# Side-chain changes in a minibinder against a C_GCAxxG_C_C family protein

The target was a C_GCAxxG_C_C family protein from Desulfovibrionaceae, possibly a single domain of it. The site was a largely helical surface, rich in acidic side chains and tyrosines, that included the end of the chain.

Target sequence: MEPRDQAVTALLNGSSCAQAVLEALGNKYGLGADVAKKITAGLGGGLASGLTCGAVSGGCLALGLALGSDNPADTYSRERTYYAVQELLARFAKINHSHQCSEILSLNDQEIKTPEGKKRLRESKLCLKLVTDTIDCIEDILNEEL

Starting binder, 81 residues: NAEEAQVLREMEEGVQRFEDRMAKLKRALAEVEANAGNFSPGEVAKKKDMIARKMRYARKHHAFLMGVLRAKLAEVRAANQ

A model of the two together, with the target as the first chain:
Amino acid sequence: MEPRDQAVTALLNGSSCAQAVLEALGNKYGLGADVAKKITAGLGGGLASGLTCGAVSGGCLALGLALGSDNPADTYSRERTYYAVQELLARFAKINHSHQCSEILSLNDQEIKTPEGKKRLRESKLCLKLVTDTIDCIEDILNEEL
Amino acid sequence: NAEEAQVLREMEEGVQRFEDRMAKLKRALAEVEANAGNFSPGEVAKKKDMIARKMRYARKHHAFLMGVLRAKLAEVRAANQ
């Protein structure tokens, strides 16, 4: 099953944007779905505050799995990963006009915290779009890098 | 000094990685062109497009890395004044 389709299924089963992205992309690197969901749990709703989109921040974790090094002294791997993250942010923002959740949804951070703002996120076709755009950008970046 | 020498080595390694990567991609492009008769024009165009995207990415990443390393070198040199 393609990562795009896995992420759509995860969203339909109640995962947040961040959870859906990392569930779909992390499996290839040995990250189990349970761990993927736990470590992204705080990223939803733009760090719960309308900041960096959860799809994008979940995507940054996936890029770390793909390109990152567990050796802090490895400058090349760090800068390779940083460059890929900057590419994701730029490409995502070009398509979606921002990488900030509040700007994309035209909501301030207080509206995102309300039950109505959260409902709009859950029911929005926008979340599906943001997740699929993120996965497509990451797959393009990795194909270009690798 | 040792810090400066290390940054210069990282820059040299970066250049070598970039040159090796570009040489590999140029060879891949030559292979696509040499075997073009075995594929449809659309398949050839897709293969060439993917190689071009990889070359663009490699050039941009190389520029990014060199920018980071040049800034680091300037900091090390300033600290050694």
């Amino acid at each position: 099953m393609e990562p795009r389709d896995q992420a759509v299924t995860a969203l339909l089963n109640g995962s947040s944007c961040a959870q859906a992205v990392l569930e779909a992309l992390g499996n290839k690197y040995g990250l189990g779905a349970d761990v993927a969901k736990k470590i992204t749990a705080g990223l939803g709703g733009g760090l719960a505050s309308g900041l960096t989109c959860g799809a994008v921040s979940g995507g940054c974790l996936a890029l770390g799995l793909a390109l990152g090094s567990d050796n802090p002294a490895d400058t090349y791997s760090r800068e390779r990963t940083y460059y890929a993250v900057q590419e994701l942010l730029a490409r995502f923002a070009k398509i979606n006009h921002s990488h900030q959740c509040s700007e994309i949804l035209s909501l301030n951070d207080q509206e995102i915290k309300t039950p109505e703002g959260k409902k709009r996120l859950r029911e929005s076709k926008l979340c599906l779009k943001l997740v699929t755009d993120t996965i497509d950008c990451i797959e393009d970046i990795l194909n270009e890098e690798l | 000094n040792a810090e400066e020498a290390q940054v210069l080595r990282e820059m040299e390694e970066g250049v070598q990685r970039f040159e090796d990567r570009m040489a590999k991609l140029k060879r891949a492009l030559a292979e696509v062109e040499a075997n073009a008769g075995n594929f449809s024009p659309g398949e050839v165009a897709k293969k060439k497009d993917m190689i071009a995207r990889k070359m663009r990415y490699a050039r941009k990443h190389h520029a990014f890395l060199m920018g980071v390393l040049r800034a680091k070198l300037a900091e090390v040199r300033a600290a050694n004044q």

One stretch of the target supplied Tyr76, Glu79, Arg80 and Tyr83, and another supplied Asp140 through Leu146. The binder laid its second helix across both, with support from its first. Nothing here was measured: all structures and outcomes were computed predictions. Each trial changed the best design so far, called the reference, and was compared with it.

## Trial 1: lysine 24 to methionine, phenylalanine 64 to tyrosine

Binder Lys24, in the first helix, had no steady target contact, while Phe64, in the second, lay against target Glu79, Tyr83 and Gln86. My read of the prediction for this pair was a gain in affinity, and both changes were carried forward.

Met24 found no steady partner either. Tyr64 stayed against target Glu79 and Tyr83 and hydrogen-bonded to the glutamate, while binder Lys60 gained a salt bridge to target Glu87. The added hydroxyl plausibly helped, though neither change was tested alone.

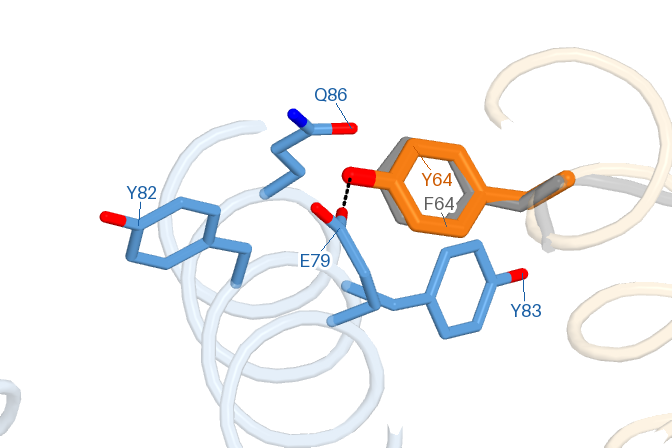
Phenylalanine 64 to tyrosine, with the old side chain gray, the new one orange, and target Glu79, Tyr82, Tyr83 and Gln86 blue. Each close-up shows one of several predicted models, with close polar atoms joined by dashes; the discussion ignores those that don't recur across predictions.

## Trial 2: methionine 50 to threonine, tyrosine 64 to serine

Binder Met50, in the second helix, rested on target Asn143, and Tyr64 engaged target Glu79 and Tyr83. As modelled, shortening both left the binder binding far less tightly. It could not be placed reliably. Serine keeps a hydroxyl but lacks the ring and its reach, although either change could have been responsible.

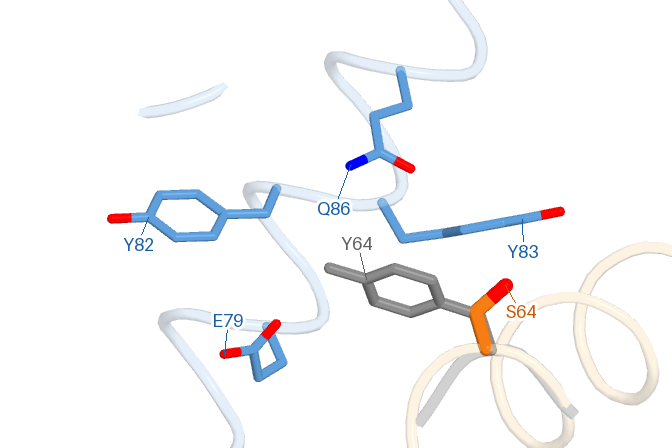
Tyrosine 64 to serine, overlaid on the earlier pose beside target Glu79 and Tyr83.

## Trial 3: methionine 50 to threonine, lysine 54 to asparagine

Binder Met50 touched target Asn143, while Lys54 hydrogen-bonded to that residue's backbone and leaned on target Glu144. The binder with Thr50 and Asn54 was expected to bind far less avidly than the reference. No dependable arrangement emerged; perhaps the shorter side chains could not reach the target's last helix.

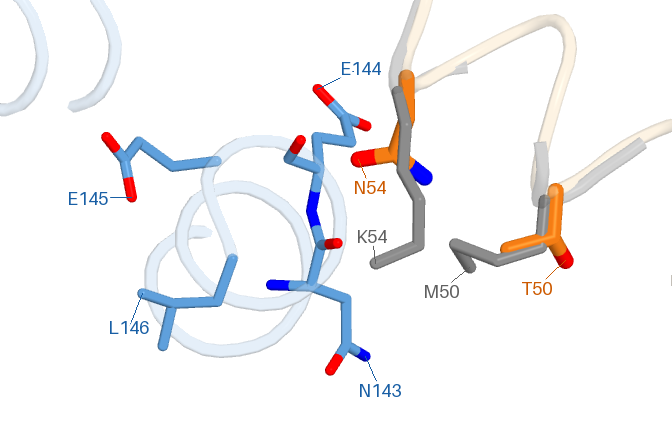
Methionine 50 to threonine and lysine 54 to asparagine, overlaid on the earlier pose near target Asn143 and Glu144.

## Trial 4: glutamate 10 to arginine

Binder Glu10, in the first helix, touched and hydrogen-bonded to target Thr75. With arginine present, the binder's predicted hold loosened greatly. Its placement became uncertain. Arginine reverses the charge and cannot accept a hydrogen bond as glutamate does, and either difference may have mattered.

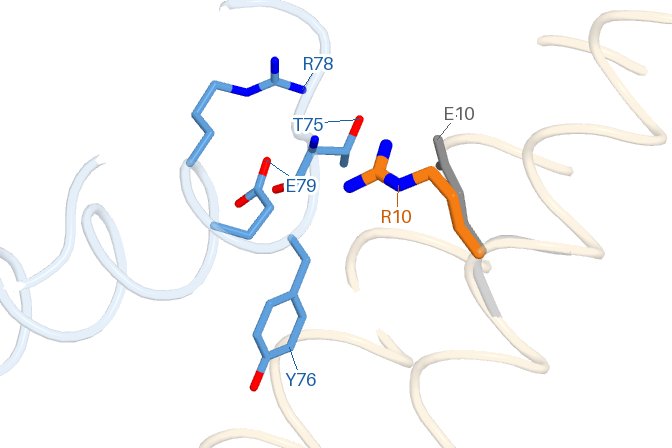
Glutamate 10 to arginine, overlaid on the earlier pose near target Thr75 and Arg78.

## Trial 5: tyrosine 57 to arginine

Binder Tyr57, in the second helix, sat among target Tyr83, Ile141, Glu144 and Glu145, spanning both halves of the site. Predicted binding after the change to arginine was weaker.

Arg57 formed salt bridges with target Glu87, Glu144 and Glu145, but left Ile141 and came near the target's like-charged Arg91. Elsewhere, gains included a bridge from binder Arg17 to target Asp74, while binder Arg53, Lys54 and Lys60 lost their links to target Asp140, Asn143 and Glu87, respectively. New charge pairs apparently could not replace the ring's fit.

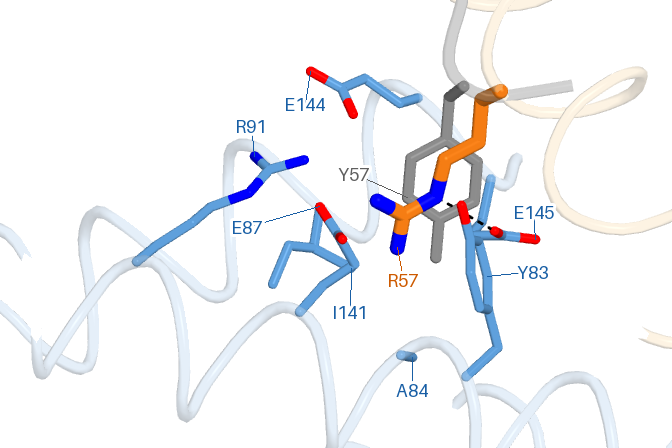
Tyrosine 57 to arginine among target Tyr83, Glu87, Arg91, Glu144 and Glu145.

## Trial 6: tyrosine 57 to alanine, leucine 65 to valine

Binder Tyr57 lay between target Tyr83 and Ile141, and Leu65, two turns along, touched target Tyr76 and Glu79. I read the prediction for trimming both as a large loss in affinity. The complex was poorly defined, probably because nonpolar packing had been removed at one or both positions.

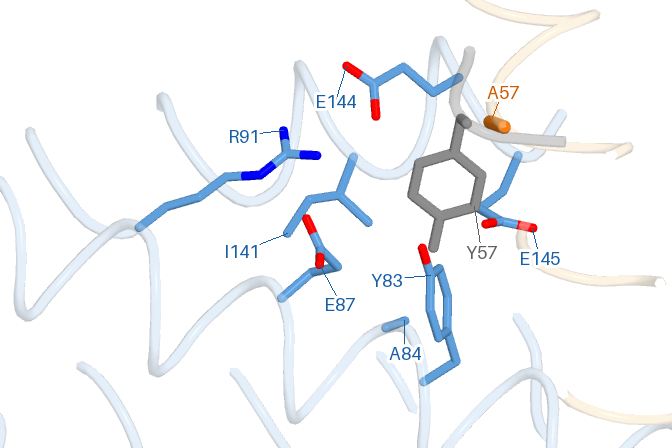
Tyrosine 57 to alanine beside target Tyr83, Ile141 and Glu144.

## Trial 7: arginine 17 to proline, tyrosine 57 to threonine

Binder Arg17, in the first helix, leaned on target Tyr76, while Tyr57 reached target Tyr83 and Ile141. Together, proline and threonine left the modelled binder binding much less tightly. No trustworthy placement resulted. Proline can disrupt a helix and threonine cannot fill a tyrosine's space, so either was a plausible cause.

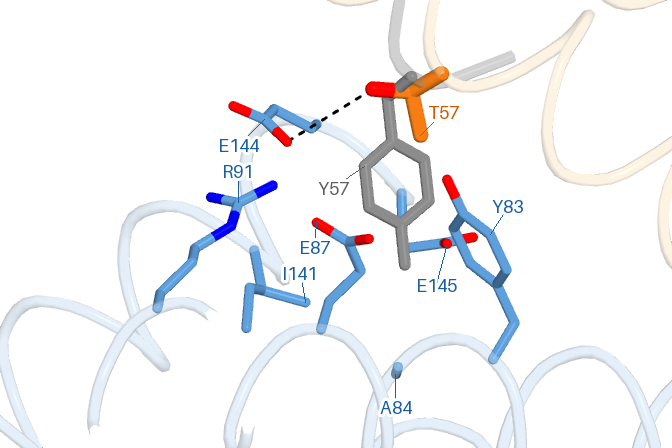
Tyrosine 57 to threonine beside target Tyr83, Ile141 and Glu145.

## Trial 8: methionine 50 to tyrosine, valine 68 to leucine

At opposite ends of the second helix's binding face, Met50 met target Asn143 and Val68 met target Glu79. The binder with both enlarged was predicted to bind far less avidly than the reference. Crowding was possible, but the structure was too uncertain to show it.

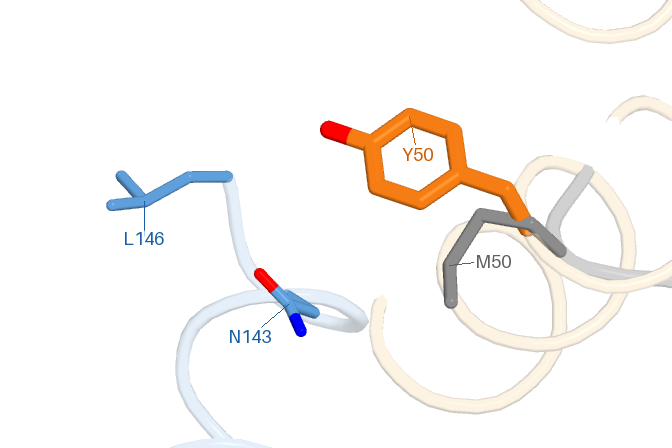
Methionine 50 to tyrosine, overlaid on the earlier pose near target Asn143 and Leu146.

## Trial 9: tyrosine 64 to leucine

Binder Tyr64 lay against target Tyr83 and hydrogen-bonded to target Glu79. With leucine there, the computed hold loosened sharply. The binder had no well-defined position. This lone change suggested that hydrophobicity was not enough, and that the ring, its hydroxyl or both mattered.

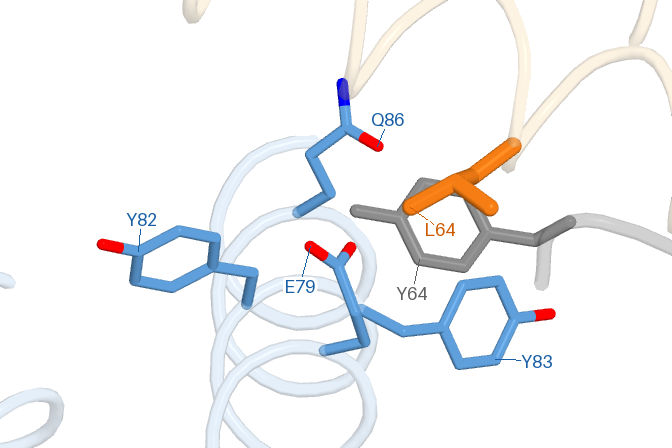
Tyrosine 64 to leucine beside target Glu79 and Tyr83.

## Trial 10: arginine 53 to asparagine

Binder Arg53, in the second helix, formed salt bridges with target Asp140 and Glu144. Modelled binding after the change to asparagine was much weaker. Asn53 only grazed target Glu144, and binder Met50 lost contact with target Asn143. A short, neutral amide seemed a poor match for this acidic patch.

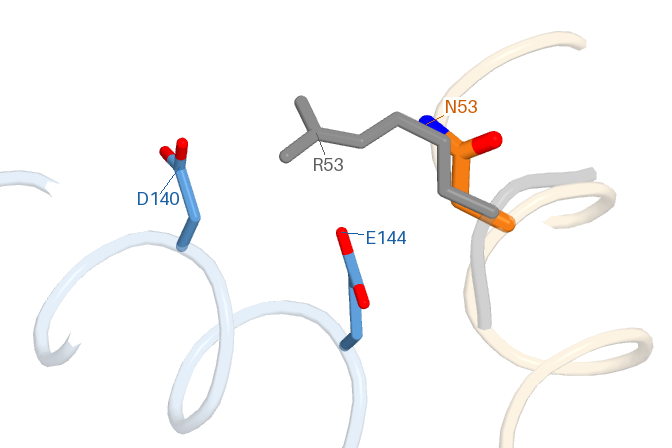
Arginine 53 to asparagine opposite target Asp140 and Glu144.

## Trial 11: arginine 17 to leucine, lysine 54 to histidine

Binder Arg17 touched target Tyr76, and Lys54 reached target Glu144 and the backbone of Asn143. My read on these changes was a large predicted loss in affinity. The binding geometry was unresolved. Histidine may have missed the backbone hydrogen bond, but the leucine could also have contributed.

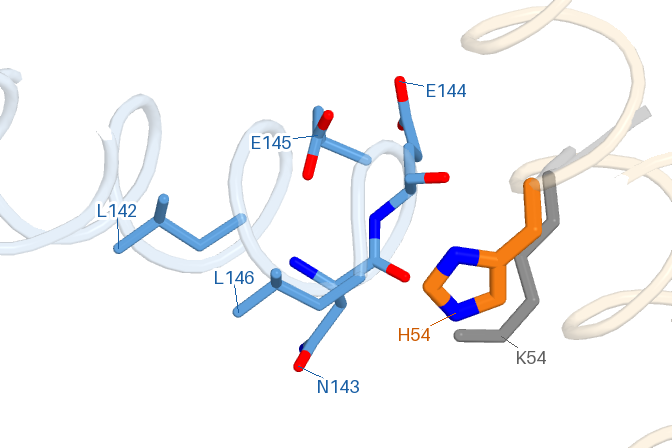
Lysine 54 to histidine, overlaid on the earlier pose near target Asn143 and Glu144.

## Trial 12: arginine 53 to phenylalanine, histidine 61 to tryptophan

Binder Arg53 paired with target Asp140 and Glu144, while His61, on the same helix, nestled among target Tyr76, Arg80 and Tyr83. In the prediction, the two aromatics left the binder binding far less tightly. No convincing complex emerged. Phenylalanine cannot form salt bridges, and tryptophan may have been too bulky.

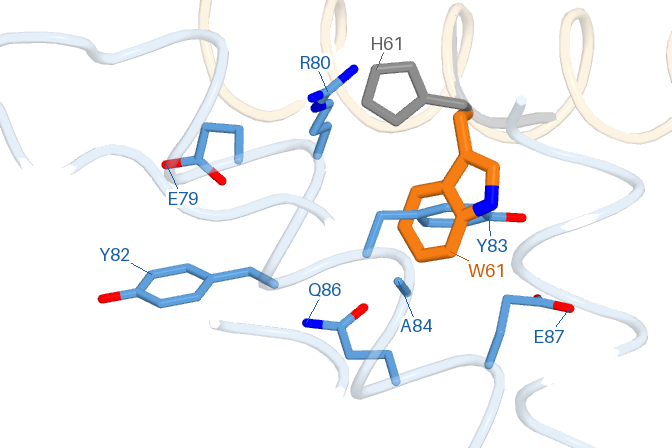
Histidine 61 to tryptophan, overlaid on the earlier pose near target Arg80 and Tyr83.

## Trial 13: glutamate 10 to tyrosine

Binder Glu10 hydrogen-bonded to target Thr75. The binder with tyrosine instead was expected to bind much less avidly than the reference. Its contacts could not be assigned reliably. As with arginine, losing the carboxylate or adding bulk may have been the cost.

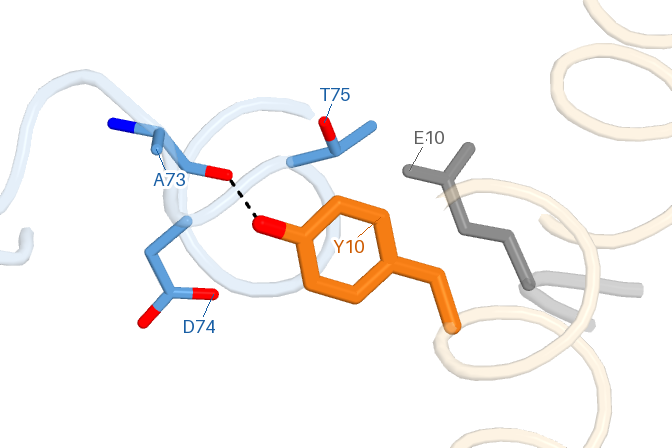
Glutamate 10 to tyrosine near target Ala73, Asp74 and Thr75.

## Trial 14: arginine 53 to tyrosine

Binder Arg53 bridged target Asp140 and Glu144. With tyrosine in its place, the predicted hold loosened greatly. The binder's position was left in doubt. Both a small and a large neutral residue had now fared badly here, pointing to a need for positive charge.

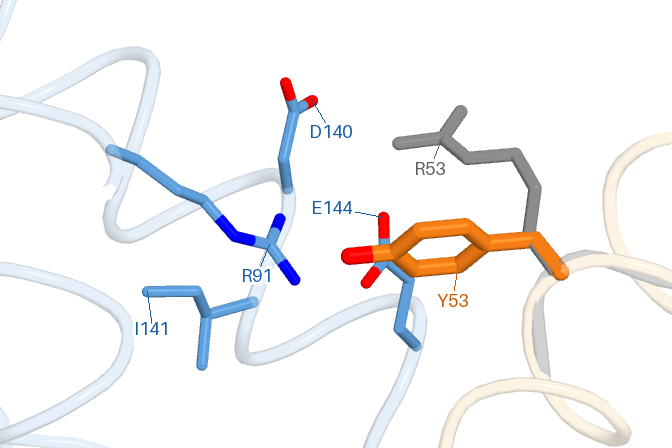
Arginine 53 to tyrosine, overlaid on the earlier pose near target Asp140 and Glu144.

## Trial 15: asparagine 1 to serine, valine 68 to arginine

Binder Asn1, in the opening loop, had no steady partner, and Val68 touched target Glu79. Predicted binding after these changes was stronger, and both entered the reference. Ser1 made no lasting contact, whereas Arg68 kept the packing against target Glu79 and added a salt bridge. That pairing was the likelier explanation, though it was not isolated.

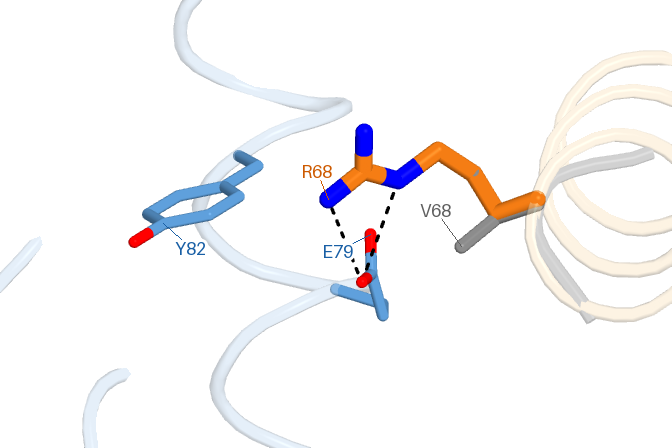
Valine 68 to arginine beside target Glu79 and Tyr82.

## Trial 16: lysine 60 to arginine, arginine 68 to lysine

Binder Lys60 and Arg68, both in the second helix, formed salt bridges with target Glu87 and Glu79, respectively. I read the computed result of swapping them as a large loss in affinity. No reliable contacts remained to explain it. Charge was conserved, so reach or hydrogen-bond geometry presumably mattered at one or both positions.

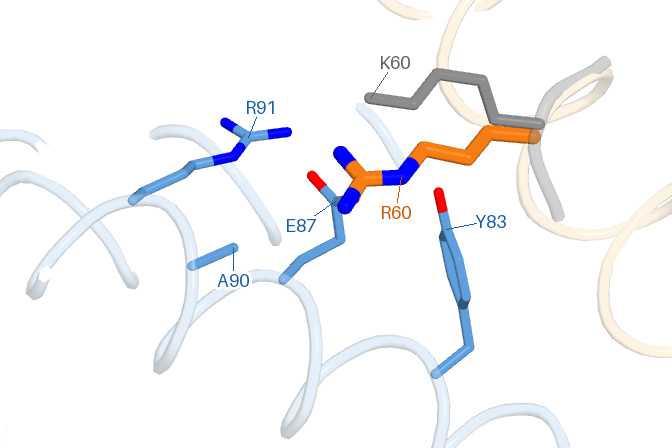
Lysine 60 to arginine, overlaid on the earlier pose near target Glu87 and Arg91.

## Trial 17: histidine 61 to phenylalanine

Binder His61 sat among target Tyr76, Arg80 and Tyr83. As modelled, phenylalanine left the binder binding more tightly, and it was carried forward. Phe61 kept those neighbours and also reached target Glu79. A slightly larger, nonpolar ring probably better suited the tyrosines and the aliphatic parts of the charged side chains.

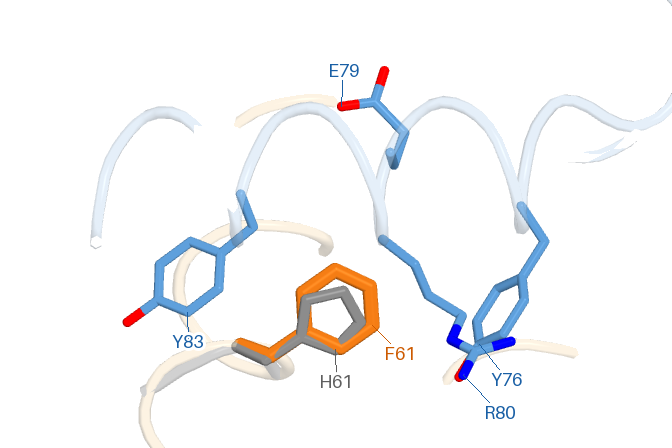
Histidine 61 to phenylalanine among target Tyr76, Glu79, Arg80 and Tyr83.

## Trial 18: glutamate 10 to serine, phenylalanine 61 to histidine

Binder Glu10 now only brushed target Thr75, while Phe61 touched target Tyr76, Glu79, Arg80 and Tyr83. The binder with Ser10 and His61 was predicted to bind far less avidly than the reference.

Ser10 still brushed the threonine, but binder His61 and Tyr64 lost touch with target Glu79, and binder Lys60 lost its bridge to target Glu87. The drop seemed more than a reversal of the previous trial, suggesting that serine also contributed.

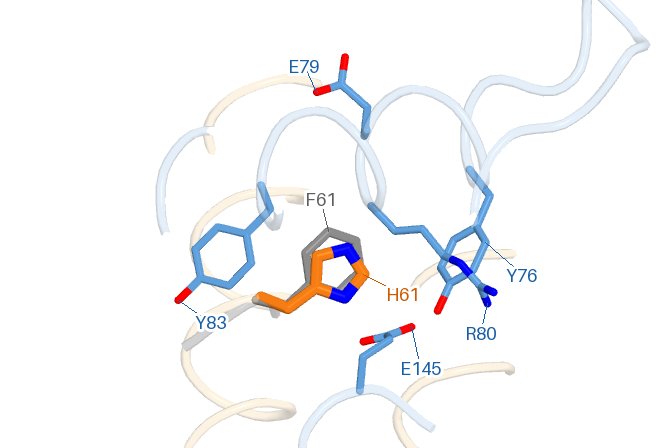
Phenylalanine 61 to histidine among target Tyr76, Glu79, Arg80 and Tyr83.

## Trial 19: phenylalanine 61 to leucine

Binder Phe61 lay against target Tyr76, Glu79, Arg80 and Tyr83. With leucine present, the modelled hold loosened. Leu61 retained only target Arg80 and Tyr83, so a broad, flat ring appeared to cover this surface better than a branched chain.

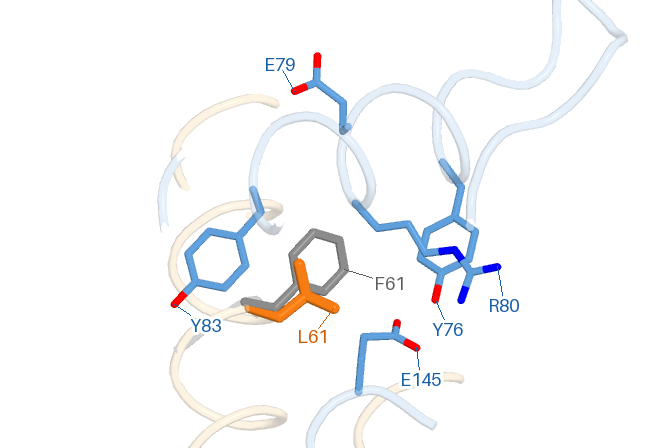
Phenylalanine 61 to leucine among target Tyr76, Glu79, Arg80 and Tyr83.

## The final design and what the target wants

The design from trial 17 ranked best, with predicted binding far better than the start's. It carried Ser1, Met24, Phe61, Tyr64 and Arg68.

Final sequence: SAEEAQVLREMEEGVQRFEDRMAMLKRALAEVEANAGNFSPGEVAKKKDMIARKMRYARKFHAYLMGRLRAKLAEVRAANQ

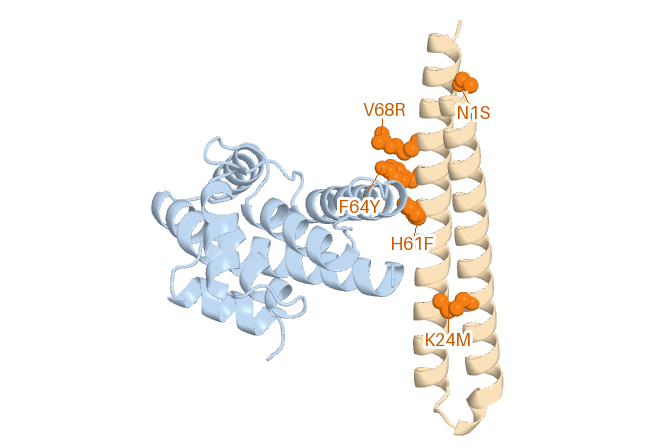
The final complex, with the target pale blue, the binder pale orange, and side chains that differ from the start as orange spheres.

The predictions favored an aromatic stripe along the binder's second helix: Tyr57 between target Tyr83 and Ile141, Phe61 against target Tyr76 and Arg80, and Tyr64 hydrogen-bonded to target Glu79. Around it they favored long, basic side chains, with Arg53 facing target Asp140 and Glu144, Lys60 facing target Glu87, and Arg68 facing target Glu79. They also favored keeping binder Glu10 near target Thr75. Binder Arg17, Met50, Lys54 and Leu65 supplied supporting contacts, but were changed only alongside other positions, so their individual importance remained uncertain.

The predictions argued against replacing the stripe's rings with nonaromatic side chains, neutralizing binder position 53, putting bulky residues at position 10, or assuming that lysine and arginine are interchangeable.